Side-chain swaps in an antibody Fv against a Pseudonocardia SRPBCC family protein

The surface that the antibody covers on this Pseudonocardia SRPBCC family protein is mostly helical, bordered by strands, and mixes hydrophobic with basic side chains. All structures and binding changes here are computed, not measured.

Target: MRIEADETRSFAIPAERVWPLVSVVHGYLDCIPEVIAYETDSADLTAAFDARLKVGPVQWKVPGSAAVTPVVPGREVAVQLTAPKLVLGYEGALSLTDVGAGAVRVGYRGAITCEHAMIARLHFLLRQILVDHVDLVLDGIVGQAERSYQAERALLGRSGAPHRRS

Starting Fv: VH: EVQLVQSGAEVKKPGESLRISCKGSGYTFTDWYIEWVRQMPGKGLEWMGDIDPYDSEINYSPSFQGHVTISADKSISTAYLQWSSLKASDTAMYYCARISLRERGGIHYWGQGTLVTVSS VL: DIVMTQTPLSLPVTPGEPASISCKSSQSLFDDLMEEDALTWYLQKPGQSPQLLIYWASNRASGVPDRFSGSGSGTDFTLKISRVEAEDVGVYYCQNEYSQPFTFGQGTKLEIK

Computed backbone of the complex, before any changes:
């Protein structure tokens, strides 16, 4: 079984401000609500995690591992997760394209594969998890960074040289 | 409510083609696999295979691989079972079915069945 | 392929008496994630589609009377009816839901004698 999601958005923030946030593994794990705990290596490139998978009244603790790989530094990163008890793999790819004027276009796509006989047949559950993850990466990492950056720029405009005189 | 409604009974001759259907309603069709089960006259149940209607990925039982075609048209919430050349041994009741989340994967929803009779 | 073997194949019972059906699998159905066995029981009443009775070896499906119970683990499973009623007539099937193909047992025909 394979499920895919893909989304691209533009943000009013320079690519160099986004890269440090999307090139570390903890950022992606924070965008998976089912992940309840994780421990990263010192480089923040690999992690072991525990997720909670809830199906109606039943829930399971699902251990897994995650990694990020800068495929093209400053522009492209690969994201990988595995959860062996679900026979589950995840492949994500995030790209940054500098579009000028202090703005960046961010694309993020992800794919889940799952071969567990029962869990794979709950297609809608895995699709919802994937869609939520992709949305949270864009809104929760990049969108938050954009909002903080714009607030910083607004404060500096007030304290610096106000040029809004006609 | 969740319903699986199958096409009507068929009487065919050996060598003829046939496609039978299973229409799902009361749920998001592309979220759930459709299972196919054969029951020959006076015999037990046999799992034939299943299909993911989202991307049309199919799993066949080895006993049925190459003998029947499973497909789906997600635009009309319908799964299909098809033979290019029927044999008398294809005479059977055919069920489509779907698992239930409440029963954690047990097959709770069954179609009413389609009787296929192949005789000369 | 996992072979599912049911015994007996025919089970005549007197109403009010207990009934017991055995299902044996050719390999373990224990699932590490679920910590339960992927073994399902169905009843097919005369002229009807199959209906789910028991999932994950011992859990009754919604609407199934408590006179039905499932037990067993690994490769050996049992369906019990504590007191058979006339409406229990039909063919009982076990099914492997551990791995594809999701094979069924041969069926056990329960009849009132």
């Amino acid at each position: 079984m394979r499920i895919e999601a893909d989304e691209t958005r533009s943000f009013a923030i320079p690519a160099e401000r986004v890269w440090p946030l999307v090139s570390v593994v903890h950022g992606y794990l924070d965008c998976i609500p089912e992940v309840i705990a994780y421990e990263t290596d010192s480089a923040d490139l690999t992690a072991a995690f525990d997720a909670r998978l809830k199906v109606g009244p039943v829930q399971w603790k699902v251990p897994g591992s995650a990694a990020v790989t800068p495929v093209v530094p400053g522009r492209e990163v690969a994201v990988q997760l595995t959860a062996p008890k679900l026979v589950l793999g995840y492949e994500g790819a995030l790209s940054l394209t500098d579009v000028g004027a202090g703005a960046v276009r961010v694309g993020y796509r992800g794919a889940i594969t799952c071969e567990h006989a029962m869990i794979a047949r709950l297609h809608f559950l895995l699709r919802q998890i994937l869609v939520d993850h992709v949305d949270l990466v864009l809104d929760g990492i990049v969108g938050q960074a954009e909002r903080s950056y714009q607030a910083e720029r607004a404060l500096l405009g007030r304290s610096g040289a106000p040029h809004r005189r006609s | 409510e969740v319903q699986l409604v199958q096409s009507g009974a068929e009487v065919k001759k050996p060598g003829e083609s046939l496609r039978i259907s299973c229409k799902g309603s009361g749920y998001t069709f592309t979220d759930w696999y459709i299972e196919w089960v054969r029951q020959m006259p006076g015999k037990g149940l046999e799992w034939m295979g299943d299909i993911d209607p989202y991307d049309s990925e199919i799993n066949y039982s080895p006993s049925f691989q190459g003998h029947v075609t499973i497909s789906a048209d997600k635009s009309i919430s319908t799964a299909y079972l098809q033979w290019s050349s029927l044999k008398a041994s294809d005479t059977a009741m055919y069920y489509c079915a779907r698992i239930s989340l409440r029963e954690r994967g047990g097959i709770h929803y069954w179609g009413q069945g389609t009787l296929v009779t192949v005789s000369s | 392929d996992i072979v599912m073997t049911q015994t007996p194949l025919s089970l005549p019972v007197t109403p009010g008496e207990p009934a017991s059906i055995s299902c044996k699998s050719s390999q373990s159905l224990f699932d590490d994630l679920m910590e339960e066995d992927a073994l399902t029981w169905y009843l097919q009443k005369p002229g009807q589609s199959p209906q789910l009775l028991i999932y994950w070896a011992s859990n009754r499906a919604s609407g199934v009377p408590d006179r039905f119970s499932g037990s067993g683990s690994g490769t050996d499973f049992t369906l019990k009816i504590s007191r058979v009623e006339a409406e229990d007539v039909g063919v009982y099937y076990c099914q492997n839901e551990y791995s594809q193909p999701f094979t069924f047992g041969q069926g056990t025909k329960l009849e009132i004698k």

Numbering is sequential along each chain, not by an antibody convention. Each candidate is built on and compared with the template, the best design so far.

Candidate 1. All told, the light M34→N/Q100→R variant is predicted to bind more strongly. In CDR-L1, light M34 lay against target W60 and M118; the smaller amide instead hydrogen-bonds to W60. In CDR-L3, light R100 grazes target R121, where glutamine made no steady contact. Light E35 also gains a salt bridge to target K85. The new polar contacts may explain the gain, and both swaps enter the template.

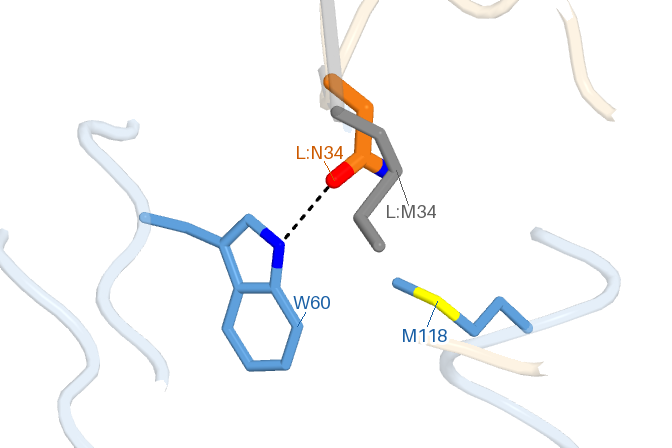
Light M34→N beside target W60 and M118, with the old side chain gray, the new one orange and target residues blue. Only one of the repeated predictions is pictured each time, with dashes for its possible hydrogen bonds; the discussion ignores those that don't recur across predictions.

Candidate 2. Heavy T30→Y/R104→I with light L33→F/F102→H gives a far worse predicted binder than the template. The complex cannot be modelled with confidence, so only the old contacts are informative. Light L33 nestled among target W60, K85, L86, H116 and I119, where a ring may fit poorly. Light F102 covered target A117 and R121, while heavy T30 and R104 met target R127 and V58, respectively.

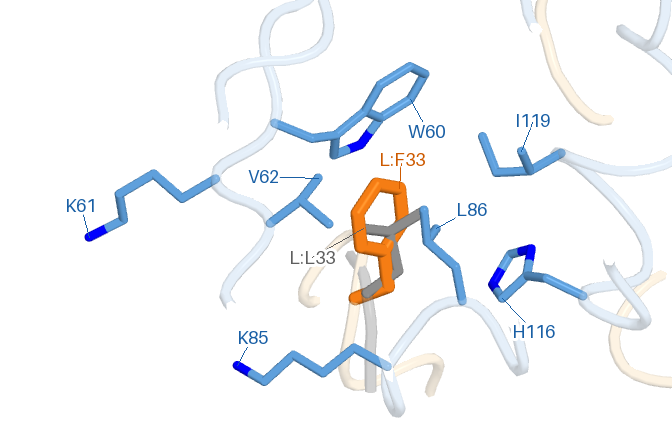
Light L33→F among target W60, K85, L86, H116 and I119.

Candidate 3. The predicted effect of light D32→L/N34→K on binding is strongly negative. No reliable pose emerges. Light D32 only brushed target K85, but light N34 hydrogen-bonded to target W60. Both swaps make CDR-L1 more positive, which may suit this basic neighborhood poorly.

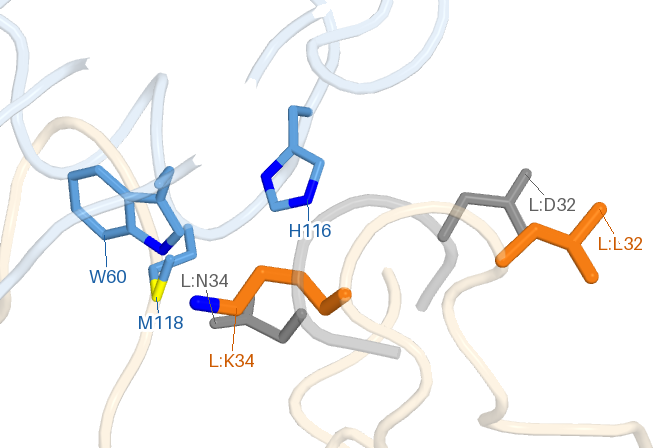
Light N34→K/D32→L laid onto the template's pose near target W60, H116 and M118.

Candidate 4. Overall, the light L33→F/F102→S variant is expected to bind much more weakly. Its placement is uncertain. Phenylalanine may crowd the hollow beside target W60, while serine offers little surface to replace the ring over target A117 and R121. Either could be responsible.

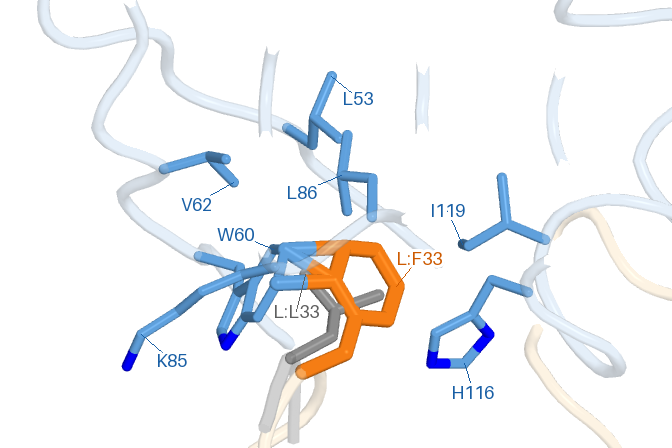
Light L33→F near target L53, W60, L86 and I119.

Candidate 5. Heavy D55→N/L101→R with light E35→L yields a much poorer modelled binder, with no dependable pose. Heavy L101, in CDR-H3, rested on target V55 and L122, a hydrophobic patch ill suited to a charge. The light swap removes the salt-bridge partner of target K85, whereas heavy D55 scarcely reached target H123.

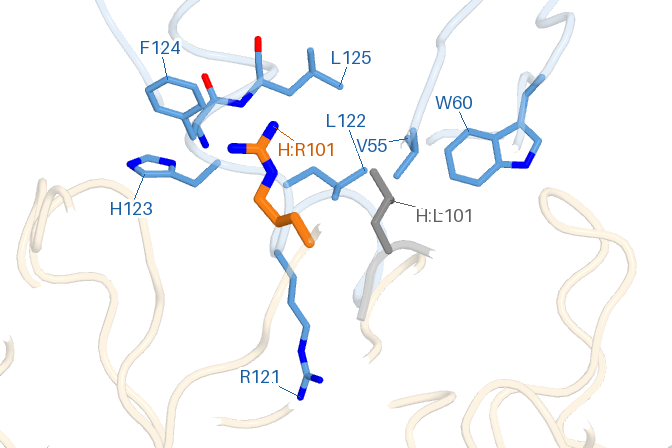
Heavy L101→R near target V55, L122 and F124.

Candidate 6. The computed effect of heavy R104→K with light D32→L is a large loss of binding. The model finds no convincing arrangement. Heavy R104 lay against target V58, and lysine keeps its charge but lacks the flat guanidinium group. Losing the light-chain acid near target K85 could matter as well.

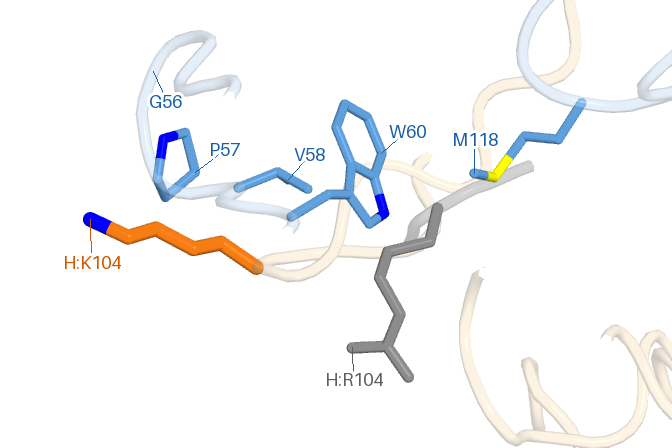
Heavy R104→K laid onto the template's pose near target V58, W60 and M118.

Candidate 7. All told, the variant with heavy R102→D/G105→E and light R100→D is predicted to bind far more weakly. No pose is trustworthy. The old contacts were marginal: heavy R102 with target P57 and V58, heavy G105 with target M118 and R121, and light R100 with R121. Evidently, adding acids around a basic site need not help.

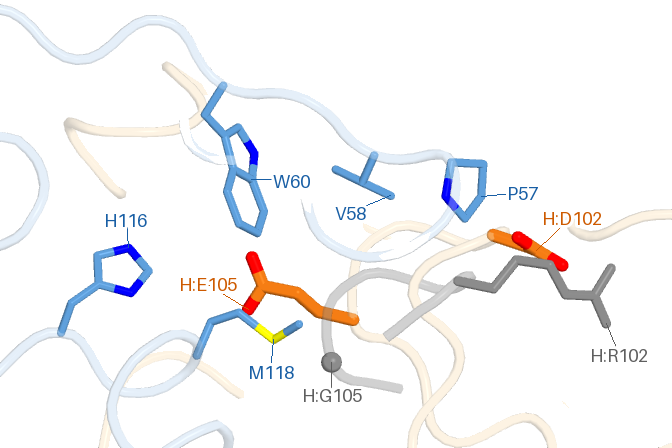
Heavy G105→E/R102→D near target P57, V58 and M118.

Candidate 8. The heavy D31→Y/D52→N/Y54→F variant is a better predicted binder than the template. In CDR-H1, heavy Y31 gives up aspartate's salt bridge to target R127, stays against F124 and gains a backbone hydrogen bond to H123, as does heavy T30. In CDR-H2, heavy N52 preserves the hydrogen bond to target H123, and heavy F54 contacts that residue as well as R127. Closer engagement of H123 may outweigh the lost salt bridges, which include light E35 to target K85. All three swaps are kept.

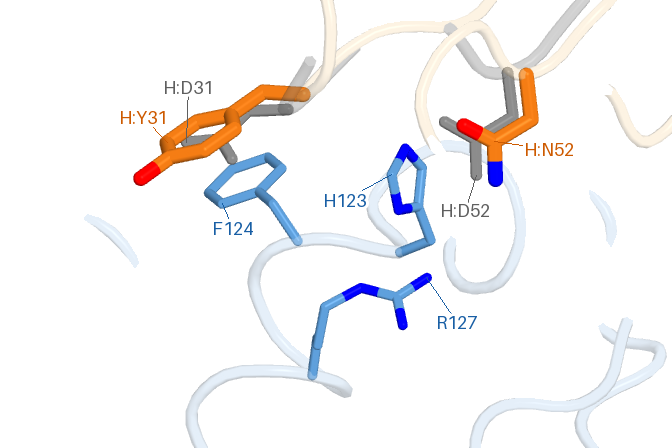
Heavy D31→Y/D52→N beside target H123, F124 and R127.

Candidate 9. The predicted effect of light W56→F/F102→Q on binding is sharply negative. The smaller ring at light 56, in CDR-L2, loses its hold on target M118, and glutamine only skims target A117 and R121. Heavy Y31 also loses its hydrogen bond to target H123. New contact between light D32 and target K85 apparently cannot offset the reduced aromatic packing.

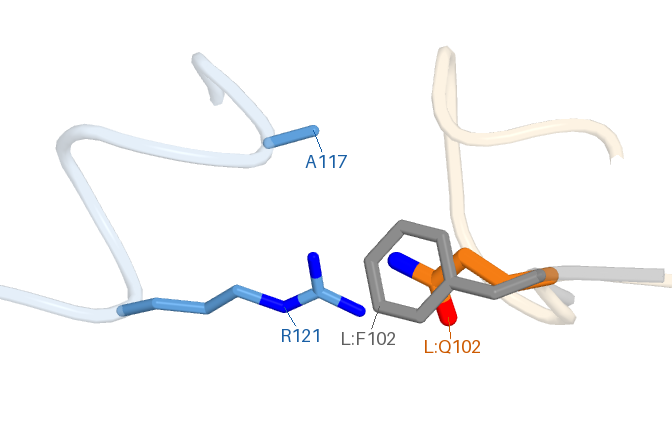
Light F102→Q beside target A117 and R121.

Candidate 10. On balance, the light D32→N/S99→P/F102→L variant is expected to bind far less well. Its position is unresolved. Light D32 and S99 made only glancing contact with target K85 and A117, respectively. Proline may distort CDR-L3, and leucine lacks the flat face that lay against target R121.

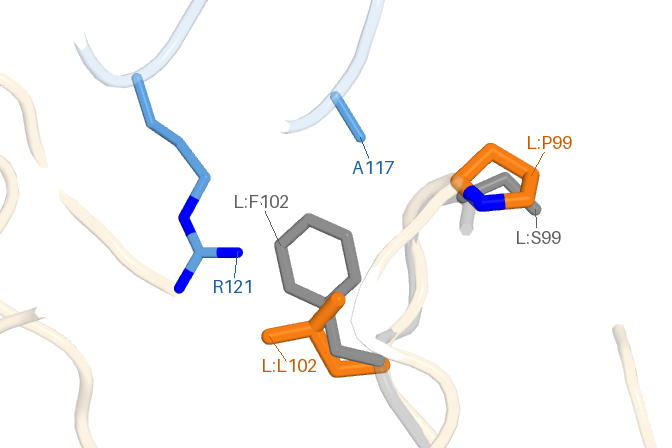
Light F102→L/S99→P laid onto the template's pose near target A117 and R121.

Candidate 11. Heavy R104→K with light S99→V/R100→I makes a much worse predicted binder, again without a credible pose. Heavy R104 now spans target V58 and W60, which lysine may cover less well. Light S99 only edged target A117. Removing light R100 should ease repulsion from target R121, but any such benefit is hidden.

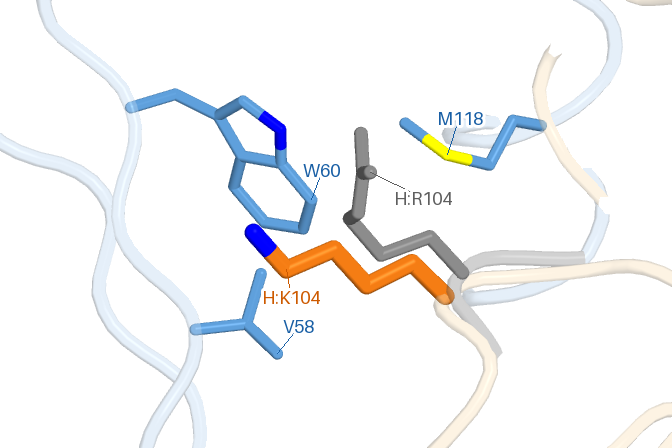
Heavy R104→K laid onto the template's pose beside target V58, W60 and M118.

Candidate 12. The modelled effect of heavy Y31→L with light L33→Y/E97→R/F102→E on binding is heavily negative. No pose can be relied on. Light E97 formed a salt bridge with target R121, which arginine would be expected to repel. Rings also vanish from beside target F124 and A117, and a bulky one replaces the leucine by target W60.

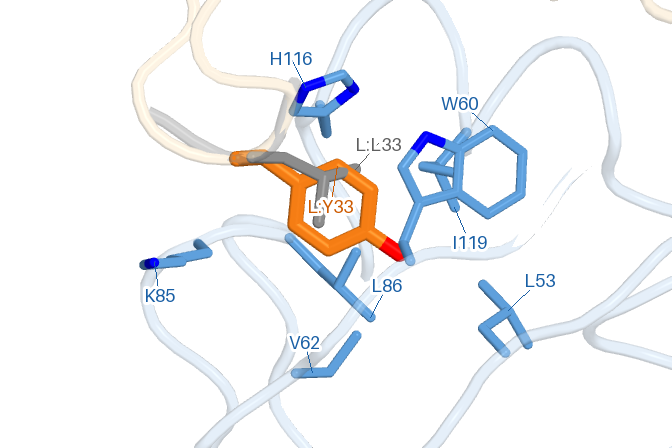
Light L33→Y laid onto the template's pose among target W60, L86, H116 and I119.

Candidate 13. All told, the heavy N52→H/G105→I variant is predicted to bind much more weakly. The docking is unclear. Histidine may not reproduce asparagine's hydrogen bond to target H123. Isoleucine adds bulk near target M118 and R121, where glycine may provide clearance or loop flexibility.

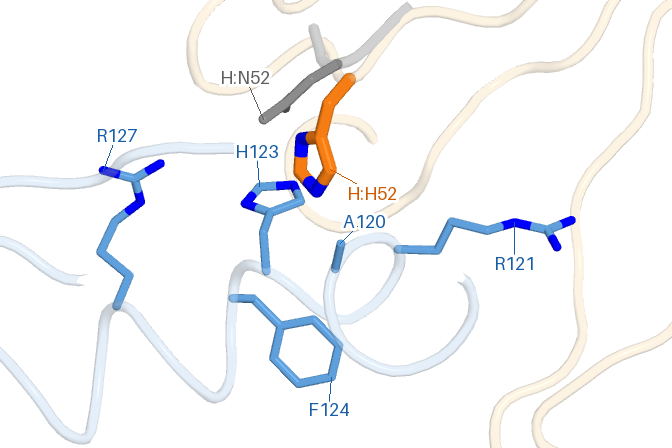
Heavy N52→H laid onto the template's pose near target R121, H123 and F124.

Candidate 14. Heavy Y31→D/F54→Y with light N34→M/F102→Y gives a far poorer predicted binder than the template. Heavy D31 and light Y102 preserve their predecessors' contacts. Heavy Y54, however, loses target H123, and light M34 touches target W60 without asparagine's hydrogen bond or its contact with M118. These modest changes do not fully explain so large a drop.

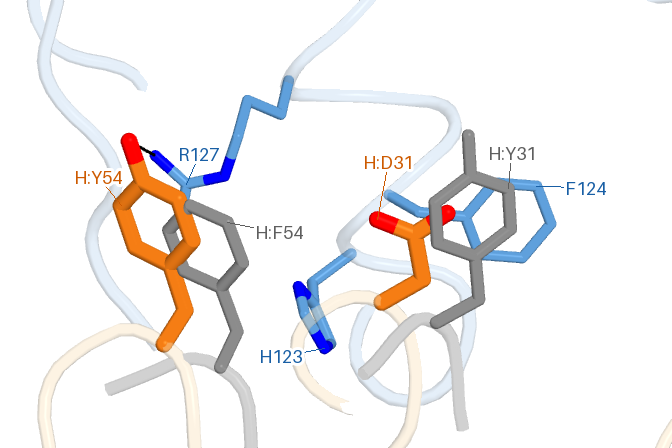
Heavy Y31→D/F54→Y beside target H123, F124 and R127.

Candidate 15. The predicted effect of heavy G105→R with light R100→K on binding is strongly negative. No well-defined complex results. Lysine retains the like charge near target R121, and the heavy swap adds another. Since glutamate and isoleucine at heavy 105 also accompanied large losses, limited room is a plausible common cause.

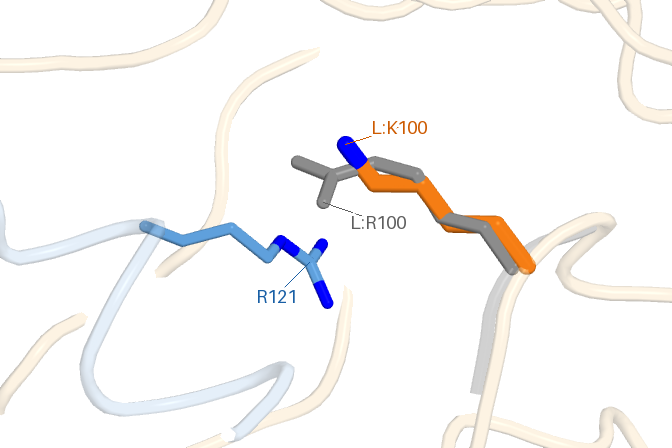
Light R100→K laid onto the template's pose beside target R121.

Candidate 16. Overall, the variant with heavy I107→L and light Y98→L/P101→V/F102→Y is predicted to bind more strongly. Light Y102 keeps a ring on target A117 and R121. Heavy L107 and light L98 remain peripheral, and light V101 has no steady contact. Light R100 now settles against target A117 and A120, perhaps through a reshaped CDR-L3, although heavy T30 loses its hydrogen bond to target H123. No single swap can be credited, and all four are retained.

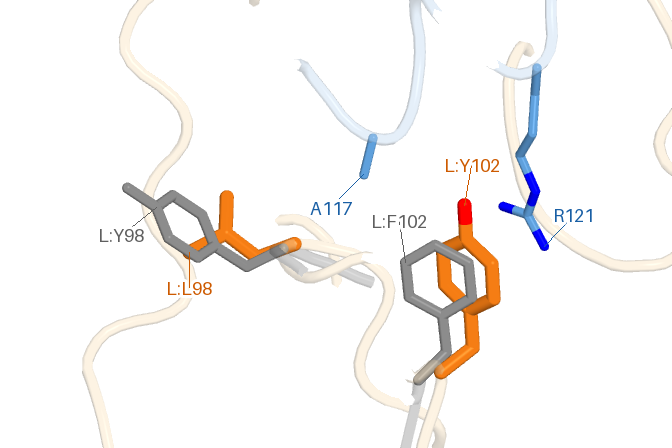
Light F102→Y/Y98→L beside target A117 and R121.

The best design combines the swaps of candidates 1, 8 and 16. It has a confidently modelled interface and is predicted to bind far better than the starting Fv.

Final Fv: VH: EVQLVQSGAEVKKPGESLRISCKGSGYTFTYWYIEWVRQMPGKGLEWMGDINPFDSEINYSPSFQGHVTISADKSISTAYLQWSSLKASDTAMYYCARISLRERGGLHYWGQGTLVTVSS VL: DIVMTQTPLSLPVTPGEPASISCKSSQSLFDDLNEEDALTWYLQKPGQSPQLLIYWASNRASGVPDRFSGSGSGTDFTLKISRVEAEDVGVYYCQNELSRVYTFGQGTKLEIK

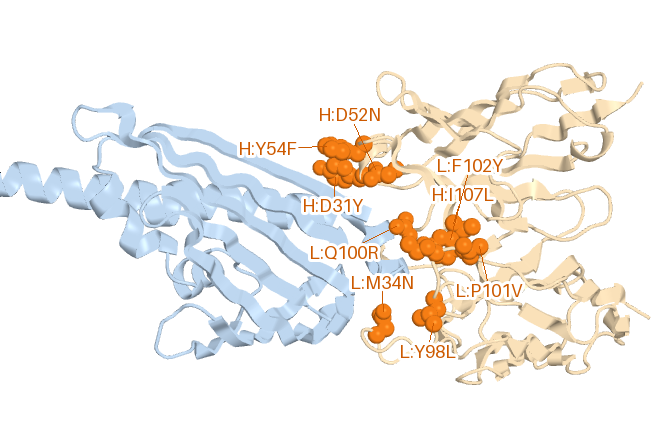
The final complex, with the target pale blue, the binder pale orange and side chains that differ from the start as orange spheres.

Because swaps always came in groups, preferences at single positions are inferences. Around target R121, the predictions favor acids at heavy 35 and light 97, packing from heavy Y33 and I99, and phenylalanine or tyrosine at light 102. Target L122, H123, F124 and R127 suit aromatics at heavy 31, 32 and 54, with a small hydrogen-bonding residue such as asparagine at heavy 52. The patch formed by target V55, V58, W60 and M118 suits leucine at heavy 101 and light 33, arginine at heavy 104, asparagine at light 34 and tryptophan at light 56, while light D31 hydrogen-bonds to target H116. The predictions disfavor rings at light 33, replacements for heavy G105 or light D32, a positive charge at heavy 101 or light 97, and loss of the six-membered ring at light 102.